Changing a nanobody against the hydrogenase maturation factor HypA

Target, HypA from an unclassified Candidatus Omnitrophota bacterium: MHELSIVISLMDQIEDVARVNKLVKIDEIQLETGVLRQVIPEVMQEAFESVKLNTICENAVLTILEVPALVVCNKCKSQFEPAIDDFLCKNCNLADVKTLKGNEIILKAIIGDK

Starting nanobody, numbered sequentially along the chain: QVQLQESGGGLVQAGGSLRLSCAASGGTFSIYAMGWFRQAPGKEREFVAASRWGGSRTYYADSVRGRFTISRDNAKNTVYLEMNSLKPEDTAVYYCAASQNLGTQPREEDDYQFWGQGTQVTVSS

Co-folded model of the target and the binder:
Amino acid sequence: MHELSIVISLMDQIEDVARVNKLVKIDEIQLETGVLRQVIPEVMQEAFESVKLNTICENAVLTILEVPALVVCNKCKSQFEPAIDDFLCKNCNLADVKTLKGNEIILKAIIGDK
Amino acid sequence: QVQLQESGGGLVQAGGSLRLSCAASGGTFSIYAMGWFRQAPGKEREFVAASRWGGSRTYYADSVRGRFTISRDNAKNTVYLEMNSLKPEDTAVYYCAASQNLGTQPREEDDYQFWGQGTQVTVSS
């Protein structure tokens, strides 16, 4: 499951951050998900609720904010927000673009107790 | 927005040492993966060292392992590269980079969103 493997990676990263910052309990995790990643927030939340049990995240809230994509046209260099199914550059009438943002999952913040 | 500023580059004799610094501003420094990359003239930029999330895990290119040490000071929002036993082939522009990506591949430059302007290191034979 795509969302489950993302949550497993998240838990690994949280354990590293908690270790270095001496956190013993996590209260909130804030993620930004790029729209091009096509993550289903409900599936992500369900996976997190399952994986967090018996961890320092057991009582943590996962907050997910979806962020828009940004692309640049390879021909005219204009930047625009594409639709999921429409990457056409309106200046060049071509779908020859490079993705600048929208395919990442970003750990924005971890909030916890020492 | 994360902003990175490198310092500490210069000219050094082979066998010598230098310490590079990278000061970070903006964002939450302790949750970033921090990396050092370098680019010699006419070559592709290559991985040197990385410090994953909070500094507990470090990674080195084979060519610098045992000679270079990455470290970070979270109180000062600064990552360091201590370079010892320098060789002429270490001559390059050294770049500091930062990643907020979940599951950052520390050796992959495309995983880093924020980059410094670079600092020149020249090792004379």
């Amino acid at each position: 499951m795509h969302e489950l493997s993302i949550v497993i990676s998240l838990m690994d990263q949280i354990e590293d951050v908690a270790r270095v910052n001496k956190l013993v309990k996590i209260d909130e995790i804030q993620l930004e998900t790029g729209v091009l990643r096509q993550v289903i927030p409900e599936v992500m939340q369900e996976a997190f609720e399952s994986v967090k049990l018996n961890t320092i995240c057991e009582n943590a809230v996962l907050t997910i904010l979806e962020v828009p994509a940004l692309v640049v046209c390879n021909k005219c260099k204009s930047q625009f927000e594409p639709a999921i199914d429409d990457f056409l550059c309106k200046n060049c009438n071509l779908a020859d673009v490079k993705t600048l943002k929208g395919n990442e999952i970003i750990l924005k913040a971890i909030i916890g107790d020492k | 927005q994360v902003q990175l500023q490198e310092s500490g580059g210069g000219l050094v004799q082979a066998g010598g040492s230098l310490r590079l610094s990278c000061a970070a501003s903006g964002g939450t420094f302790s949750i970033y993966a921090m990396g050092w990359f370098r680019q010699a003239p006419g070559k592709e930029r290559e991985f040197v060292a990385a410090s994953r999330w909070g500094g507990s895990r470090t990674y080195y290119a084979d060519s610098v392992r045992g000679r270079f040490t990455i470290s970070r000071d979270n109180a000062k929002n600064t990552v360091y590269l201590e370079m010892n036993s320098l060789k002429p082939e270490d001559t390059a522009v050294y770049y500091c980079a930062a990643s907020q990506n979940l599951g950052t591949q520390p050796r992959e430059e495309d995983d880093y969103q924020f980059w410094g302007q670079g600092t020149q290191v020249t090792v004379s034979s």

All structures and binding changes here were computed from predicted interfaces, and none was measured.

Trial 1. S30I/S56R/R57S altered CDR1 and CDR2. Binder Ser30 had grazed target Asn21, Ser56 had grazed target Asp16, Arg19 and Val20, and Arg57, though near target Arg19, had formed salt bridges with Asp12 and Asp16. Once these changes were introduced, the predicted interaction weakened sharply. No reliable pose emerged, but removing a positive charge from two acidic partners was a plausible cause. The starting sequence remained the working design.

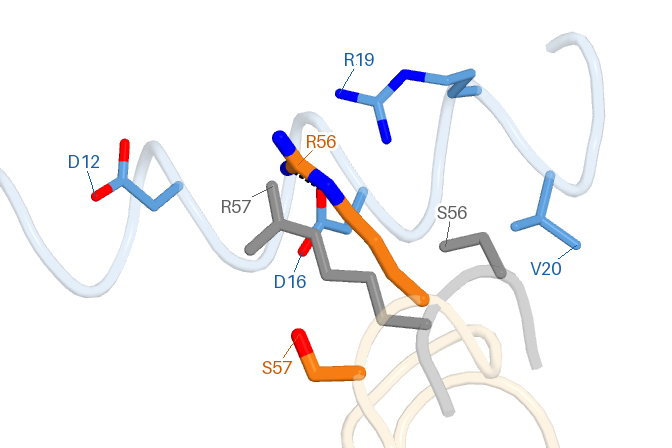
S56R/R57S near target Asp12, Asp16, Arg19 and Val20, with old side chains gray, new ones orange and target residues blue. These views use one predicted model apiece and draw its polar contacts as dashes; only those that persist from model to model count as bonds in the text.

Trial 2. G54F/R57K/G103A replaced the same arginine and two glycines: binder Gly54 had brushed target Val20, and the backbone of Gly103, in CDR3, had hydrogen-bonded to target Gln13. The computed binding verdict was that the variant had worsened. Its placement was uncertain. Lysine kept the charge but lacked arginine's forked hydrogen-bonding group, and either glycine substitution might have restricted its loop.

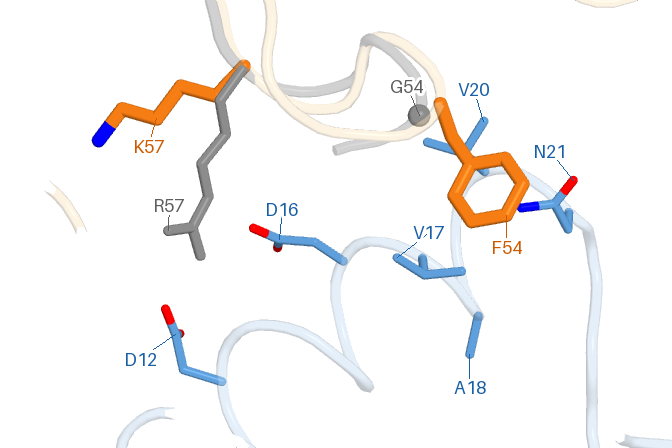
G54F/R57K, laid onto the earlier design's pose, near target Asp12, Asp16 and Val20.

Trial 3. G54M/S56H/L102I changed two marginal CDR2 contacts and binder Leu102, which had packed against target Ser9, Leu10, Gln13 and Ile105 and shared a backbone hydrogen bond with Ile105. The modelled interaction was essentially unaffected. Ile102 kept all but the Gln13 contact, Met54 lay against target Asp16, Val17 and Val20, and His56 only grazed target Arg19. The pose shifted: binder Phe29 reached target Lys108 and Ala109, while Gln100 lost its backbone bond to target Leu107. Gains and losses may have cancelled, and the changes were not kept.

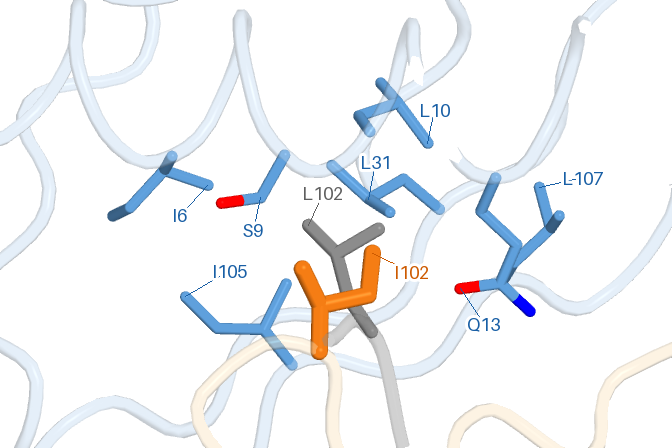
L102I among target Ser9, Leu10, Gln13, Ile105 and Leu107.

Trial 4. I31L/Q100D/G103P involved binder Ile31, which had rested on target Val17 and Leu107, and Gln100, which had packed on target Ile106 and paired with the Leu107 backbone. Gly103 had supplied its bond to target Gln13. Binding of this variant was predicted to deteriorate, and no dependable pose was found. A charge beside a hydrophobic strand, or a rigid proline in CDR3, could have been responsible.

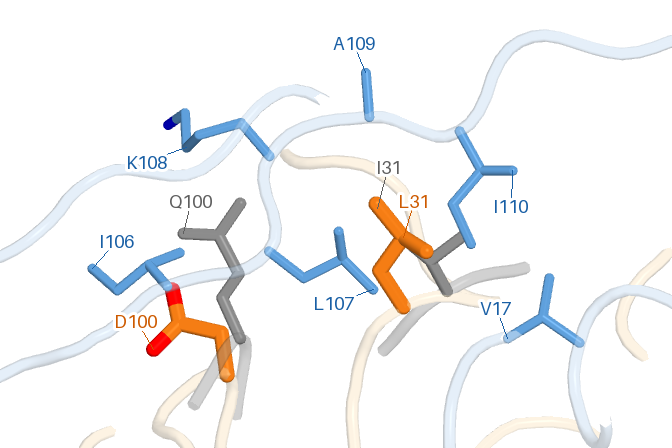
I31L/Q100D near target Val17, Ile106 and Leu107.

Trial 5. R52D/S56P/N101L reversed the charge of binder Arg52, which had formed salt bridges with target Asp12 and Asp16. Ser56 had been peripheral, and Asn101 had lightly touched target Gln13 and Glu104 to Ile106. With these changes, the modelled binder held the target far less firmly. It could not be placed reliably, though an aspartate facing two others would be expected to repel them.

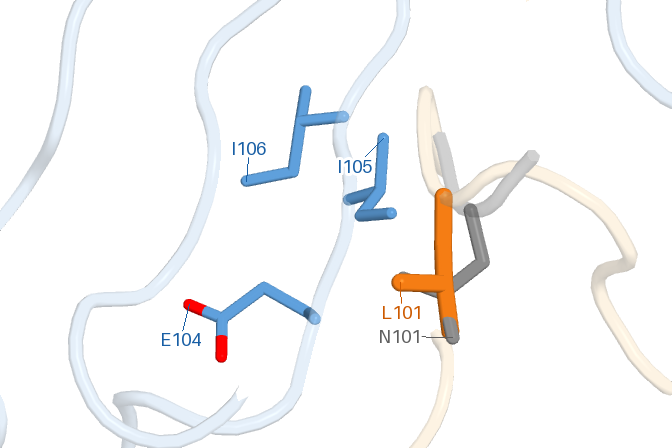
N101L beside target Glu104, Ile105 and Ile106.

Trial 6. S30K/R57K/N101Y enlarged two lightly engaged binder residues, Ser30 near target Asn21 and Asn101 near target Glu104, and exchanged the salt-bridging Arg57 for lysine. Once they were introduced, the predicted interaction weakened, leaving no trustworthy pose. R57K had now featured in two setbacks, hinting that charge alone was insufficient there, although neither trial isolated it.

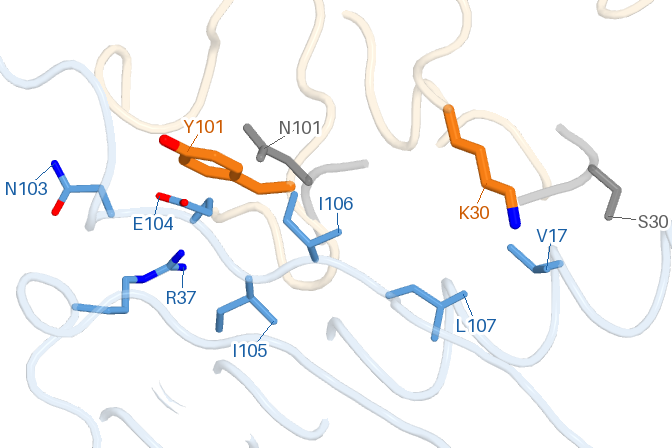
N101Y/S30K with target Val17, Arg37 and Asn103 to Leu107.

Trial 7. S56Y/N101G/L102F changed the marginal binder residues Ser56 and Asn101, along with Leu102, which had sat between the target's helix and its Ile105 strand. The predicted verdict on binding was a decline. No clear pose resulted. Phenylalanine may have been too bulky for a space that accommodated leucine and isoleucine, and glycine may have loosened the loop.

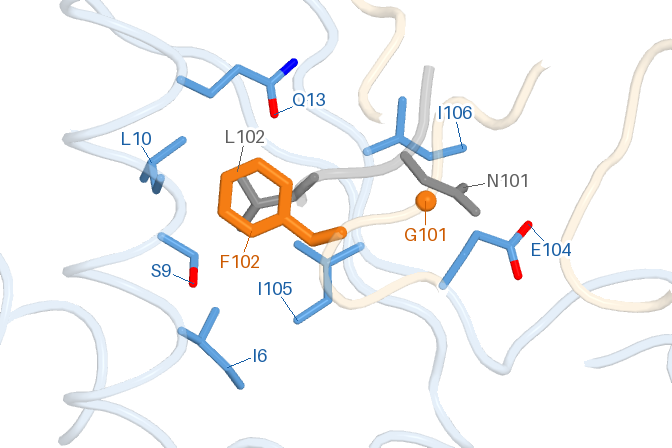
L102F/N101G near target Ser9, Leu10, Gln13 and Ile105.

Trial 8. I31L/L102V/T104V changed binder Ile31, on target Val17 and Leu107, and Leu102, on target Ser9, Leu10, Gln13 and Ile105. Binder Thr104 had made no steady contact. The computed interaction benefited greatly, and this variant became the working design. Leu31 kept the same partners, and Val104 stayed unengaged. Val102 gave up target Gln13 but added Ile106 and Leu107, retaining the backbone bond to Ile105. Short, branched valine favors an extended backbone and perhaps fitted the strand better, though its contribution was not isolated.

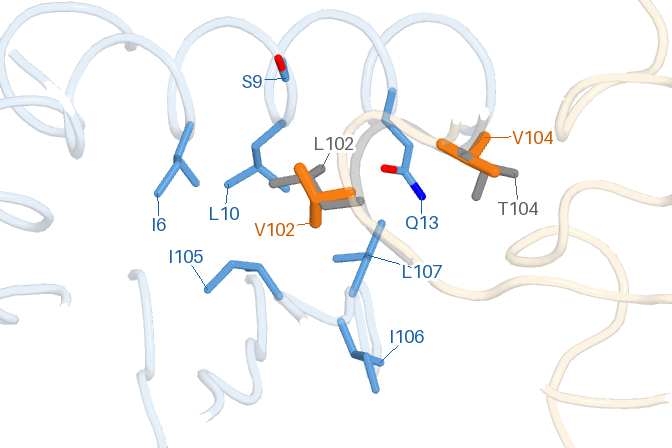
L102V/T104V with target Ser9, Leu10, Gln13 and Ile105 to Leu107.

Trial 9. R52L/S56G/V102P replaced binder Arg52, paired with target Asp12 and Asp16, the peripheral Ser56, and Val102, bonded to the target Ile105 backbone. Binding was predicted to deteriorate severely against the new working design. No pose was dependable. Leucine could not form salt bridges, and proline, lacking a backbone NH, probably suited strand pairing poorly.

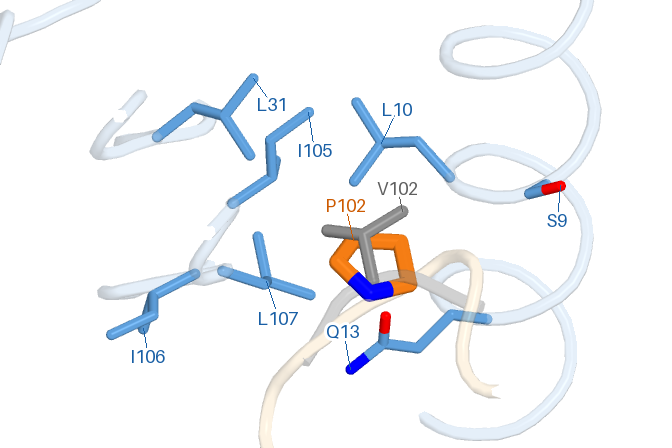
V102P near target Ser9, Leu10 and Ile105 to Leu107.

Trial 10. L31F/R52G/G103M altered all three loops. Binder Leu31 had packed on target Val17 and Leu107, Arg52 had bridged the two target aspartates, and Gly103 now only skimmed target Ser9 and Gln13. The modelled variant held the target much less firmly and had no settled placement. Crowding by either larger side chain, or the lost charge, might have contributed.

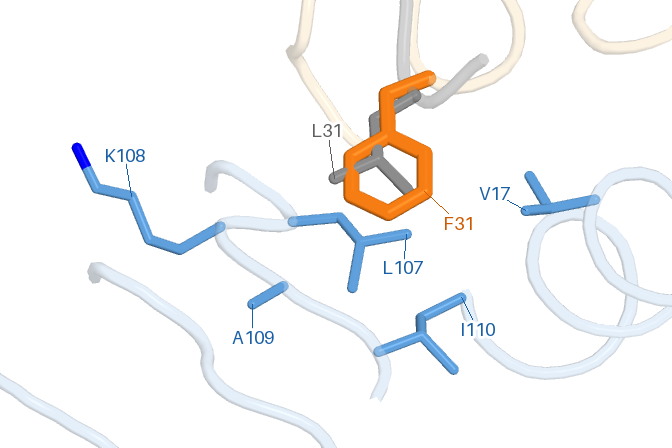
L31F near target Val17 and Leu107 to Ile110.

Trial 11. L31T/N101S/V102F changed the binder's two contacts on target Leu107, Leu31 and Val102, plus Asn101, which now packed on target Glu104. Once these were introduced, the computed interaction weakened greatly, with no reliable pose. Threonine offered less hydrophobic surface, and phenylalanine at 102 may again have been oversized.

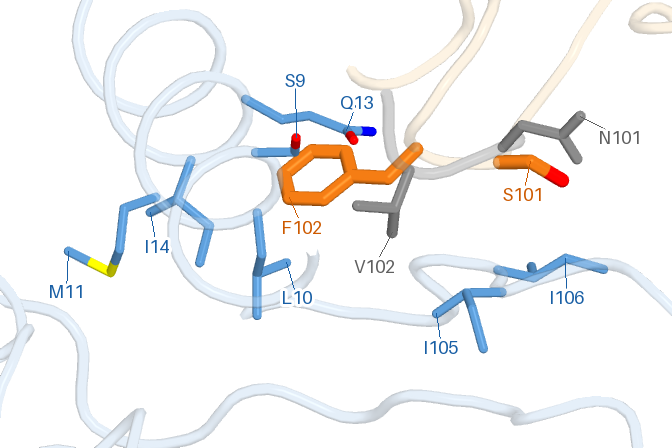
V102F/N101S, laid onto the earlier design's pose, near target Ser9, Leu10, Gln13 and Ile105.

Trial 12. L31I/V102L/Q113N restored the original residues at those two hydrophobic contacts and shortened binder Gln113, which had brushed target Glu104 and Ile106. The predicted binding verdict was much worse. Ile31 kept its packing and added a backbone bond to target Gln13. Leu102 regained Gln13 but lost target Ser9, Ile106 and Leu107, while Asn113 made no steady contact. Since binder Val104 was still present, the earlier gain probably involved position 31, 102 or both, although Q113N clouded the comparison.

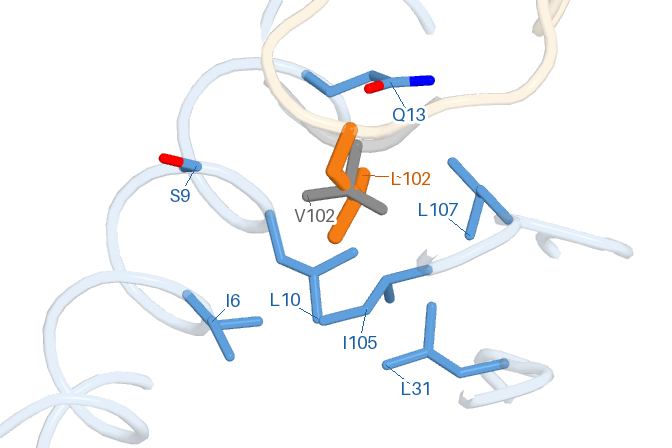
V102L among target Ser9, Leu10, Gln13, Ile105 and Leu107.

Trial 13. R52H/Q100F/V102A changed the binder's salt-bridging Arg52 and both residues paired with the target strand, Gln100 at Leu107 and Val102 at Ile105. The predicted interaction suffered heavily, and the pose was unresolved. Alanine may have underfilled valine's space, while histidine, shorter and mostly neutral, was unlikely to reproduce arginine's bridges.

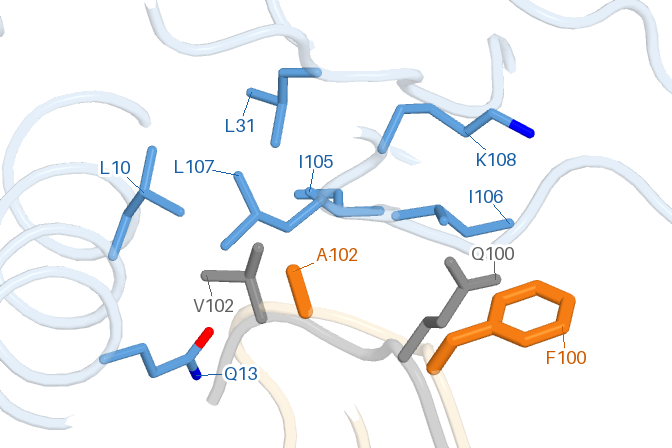
V102A/Q100F near target Leu10, Gln13 and Ile105 to Lys108.

Trial 14. S30E/N101D/G103R placed charges at binder Ser30, now hydrogen-bonded to target Asn21, at Asn101, against target Glu104, and at Gly103, close to target Ser9 and Gln13. Binding was expected to deteriorate sharply. Without a credible pose the cause remained open, though a long arginine might have fitted poorly beside the helix.

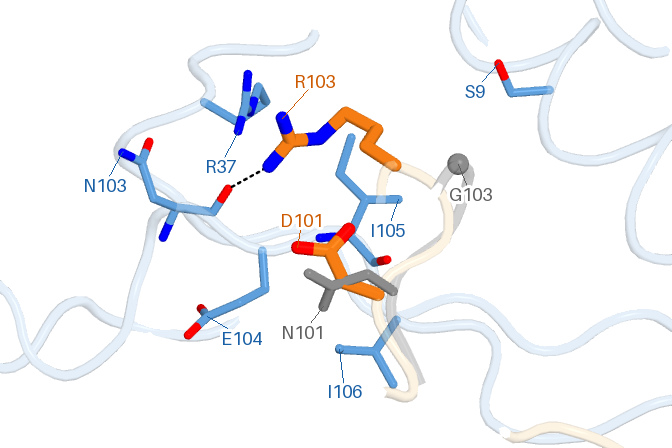
N101D/G103R near target Ser9, Arg37 and Glu104.

Trial 15. G54N/S56L/G103D enlarged three binder residues that had only skimmed the target helix: Gly54 at Asp16 and Val20, Ser56 at Asp16 and Arg19, and Gly103 at Ser9 and Gln13. The modelled binder held the target far less firmly. Asn54 hydrogen-bonded to target Asp16, Asp103 formed a salt bridge with target Arg37, and Leu56 grazed target Arg19. However, binder Ser30, Arg52 and Gln100 lost their bonds to target Asn21, Asp16 and Leu107, respectively. The new contacts apparently did not compensate.

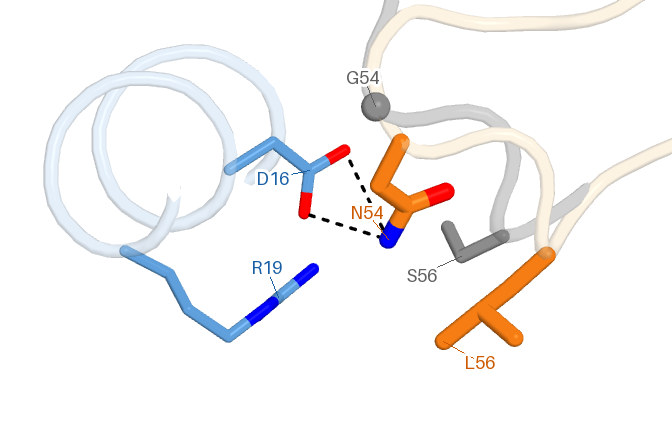
G54N/S56L near target Asp16 and Arg19, with the old binder laid onto the new pose.

Trial 16. R52Y/G54Y/S56R reworked CDR2, where binder Arg52 had bridged target Asp12 and Asp16, and Gly54 and Ser56 had made glancing helix contacts. Once they were introduced, the predicted interaction weakened drastically. Tyr52 made no steady contact, Tyr54 packed on target Val20, and Arg56 bridged to target Asp16 while lying against the like-charged Arg19. The relocated arginine seemingly could not offset the two tyrosines.

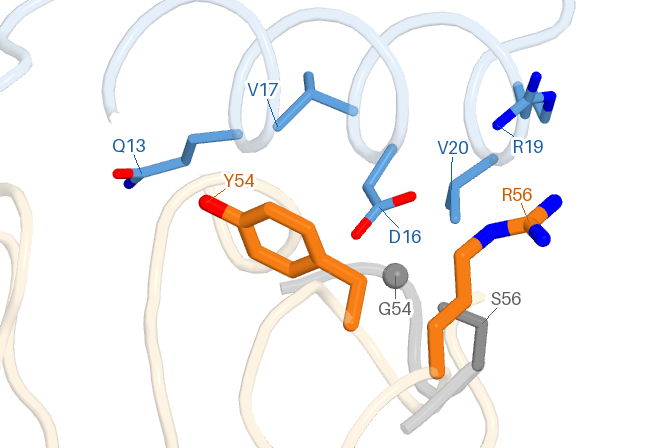
S56R/G54Y near target Asp16, Arg19 and Val20.

Trial 17. S30V/R52Y/Q113H changed binder Ser30, bonded to target Asn21, the bridging Arg52, and Gln113, which had grazed target Glu104 and Ile106. The computed verdict was poorer binding. Val30 could not keep the hydrogen bond, and Tyr52 was again unengaged. His113 bonded to target Glu104 and binder Arg57 gained a bridge to target Asp16, but the lost polar contacts may have mattered more.

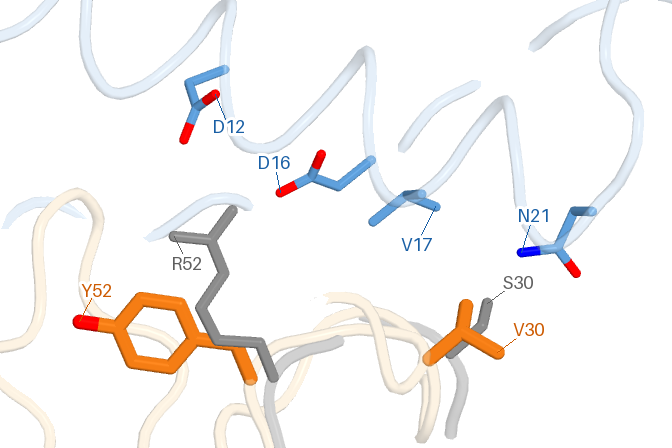
S30V/R52Y near target Asp12, Asp16, Val17 and Asn21.

Trial 18. W53H/S56R/P106L changed binder Trp53, then packed on target Gln13 and Val17, and Ser56, which had grazed target Asp16 and Arg19. Binder Pro106 had made no steady contact. The predicted interaction benefited, and this variant became the working design. His53 preserved the packing and added a hydrogen bond to target Gln13, so a smaller polar ring may have suited that partly polar surface. Leu106 stayed unengaged, and Arg56 sat near the like-charged target Arg19. Binder Arg57 gained a bridge to target Asp16 while Arg52 lost both of its own, so the contacts only partly explained the gain.

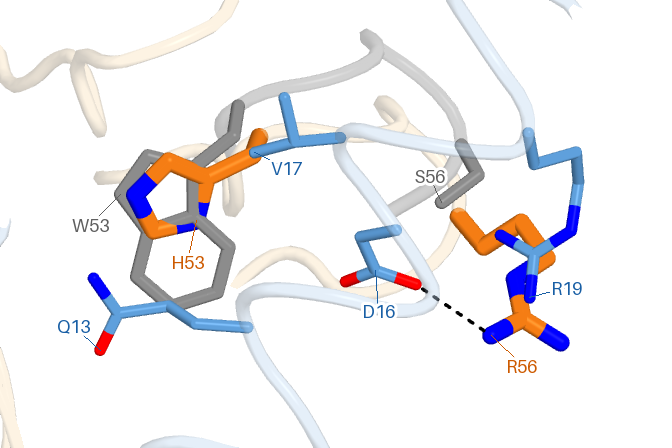
W53H/S56R near target Gln13, Asp16, Val17 and Arg19.

Trial 19. G54S/R57Y/N101D changed binder Gly54, near target Asp16 and Val20, Arg57, bridging target Asp12 and Asp16, and Asn101, whose backbone now bonded to target Gln13. Binding was predicted to deteriorate. Ser54 hydrogen-bonded to target Asp16, and Asp101 bridged to target Arg37, but Tyr57 merely packed on Asp16. Binder His53 also lost its bond to target Gln13, and Gln100 its backbone pairing with target Leu107. These losses, with the missing Arg57 bridges, probably outweighed the additions.

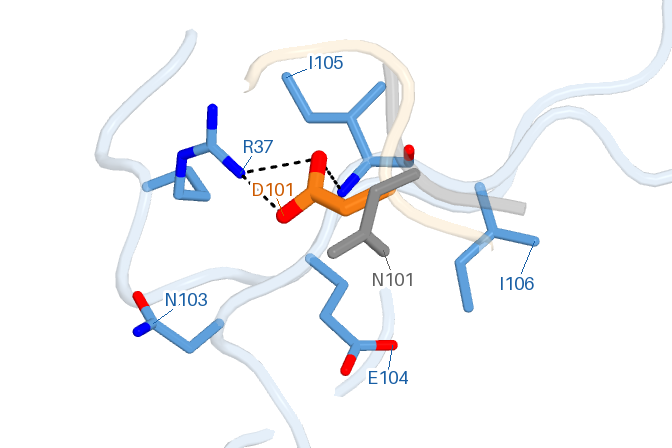
N101D near target Arg37, Glu104 and Ile105.

The best design overall came from trial 18 and carried I31L/W53H/S56R/L102V/T104V/P106L. It had a confidently modelled interface and was predicted to bind far better than the start.

Final nanobody: QVQLQESGGGLVQAGGSLRLSCAASGGTFSLYAMGWFRQAPGKEREFVAASRHGGRRTYYADSVRGRFTISRDNAKNTVYLEMNSLKPEDTAVYYCAASQNVGVQLREEDDYQFWGQGTQVTVSS

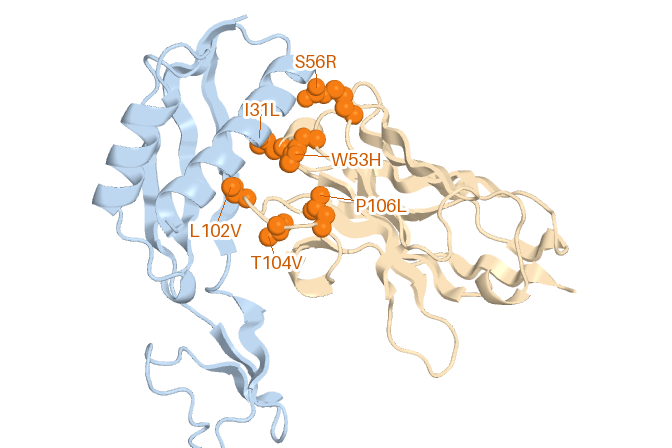
The whole final complex, with the target pale blue, the binder pale orange and side chains that differ from the start as orange spheres.

The predictions favored a binder that engaged both the target's helix and its neighboring strand. On the strand, binder Gln100 and Val102 paired with the backbones of target Leu107 and Ile105. Position 102 seemed to need a compact, branched hydrophobic side chain, preferably valine, and leucine at 31 covered target Val17 and Leu107. Along the helix, the favored arrangement placed a small hydrogen-bonding residue, Ser30, at target Asn21, a polar ring, His53, at target Gln13, and Arg57 across target Asp12 and Asp16.

The predictions disfavored phenylalanine, proline or alanine at binder position 102, and any tested replacement of Arg52, Arg57, Gln100, Asn101 or Gly103. Arg52 appeared worth keeping even though its salt bridges were absent from the final model. New salt bridges to target Arg37 did not pay when strand pairing was lost. Because every trial combined changes, these preferences remained inferences about individual positions.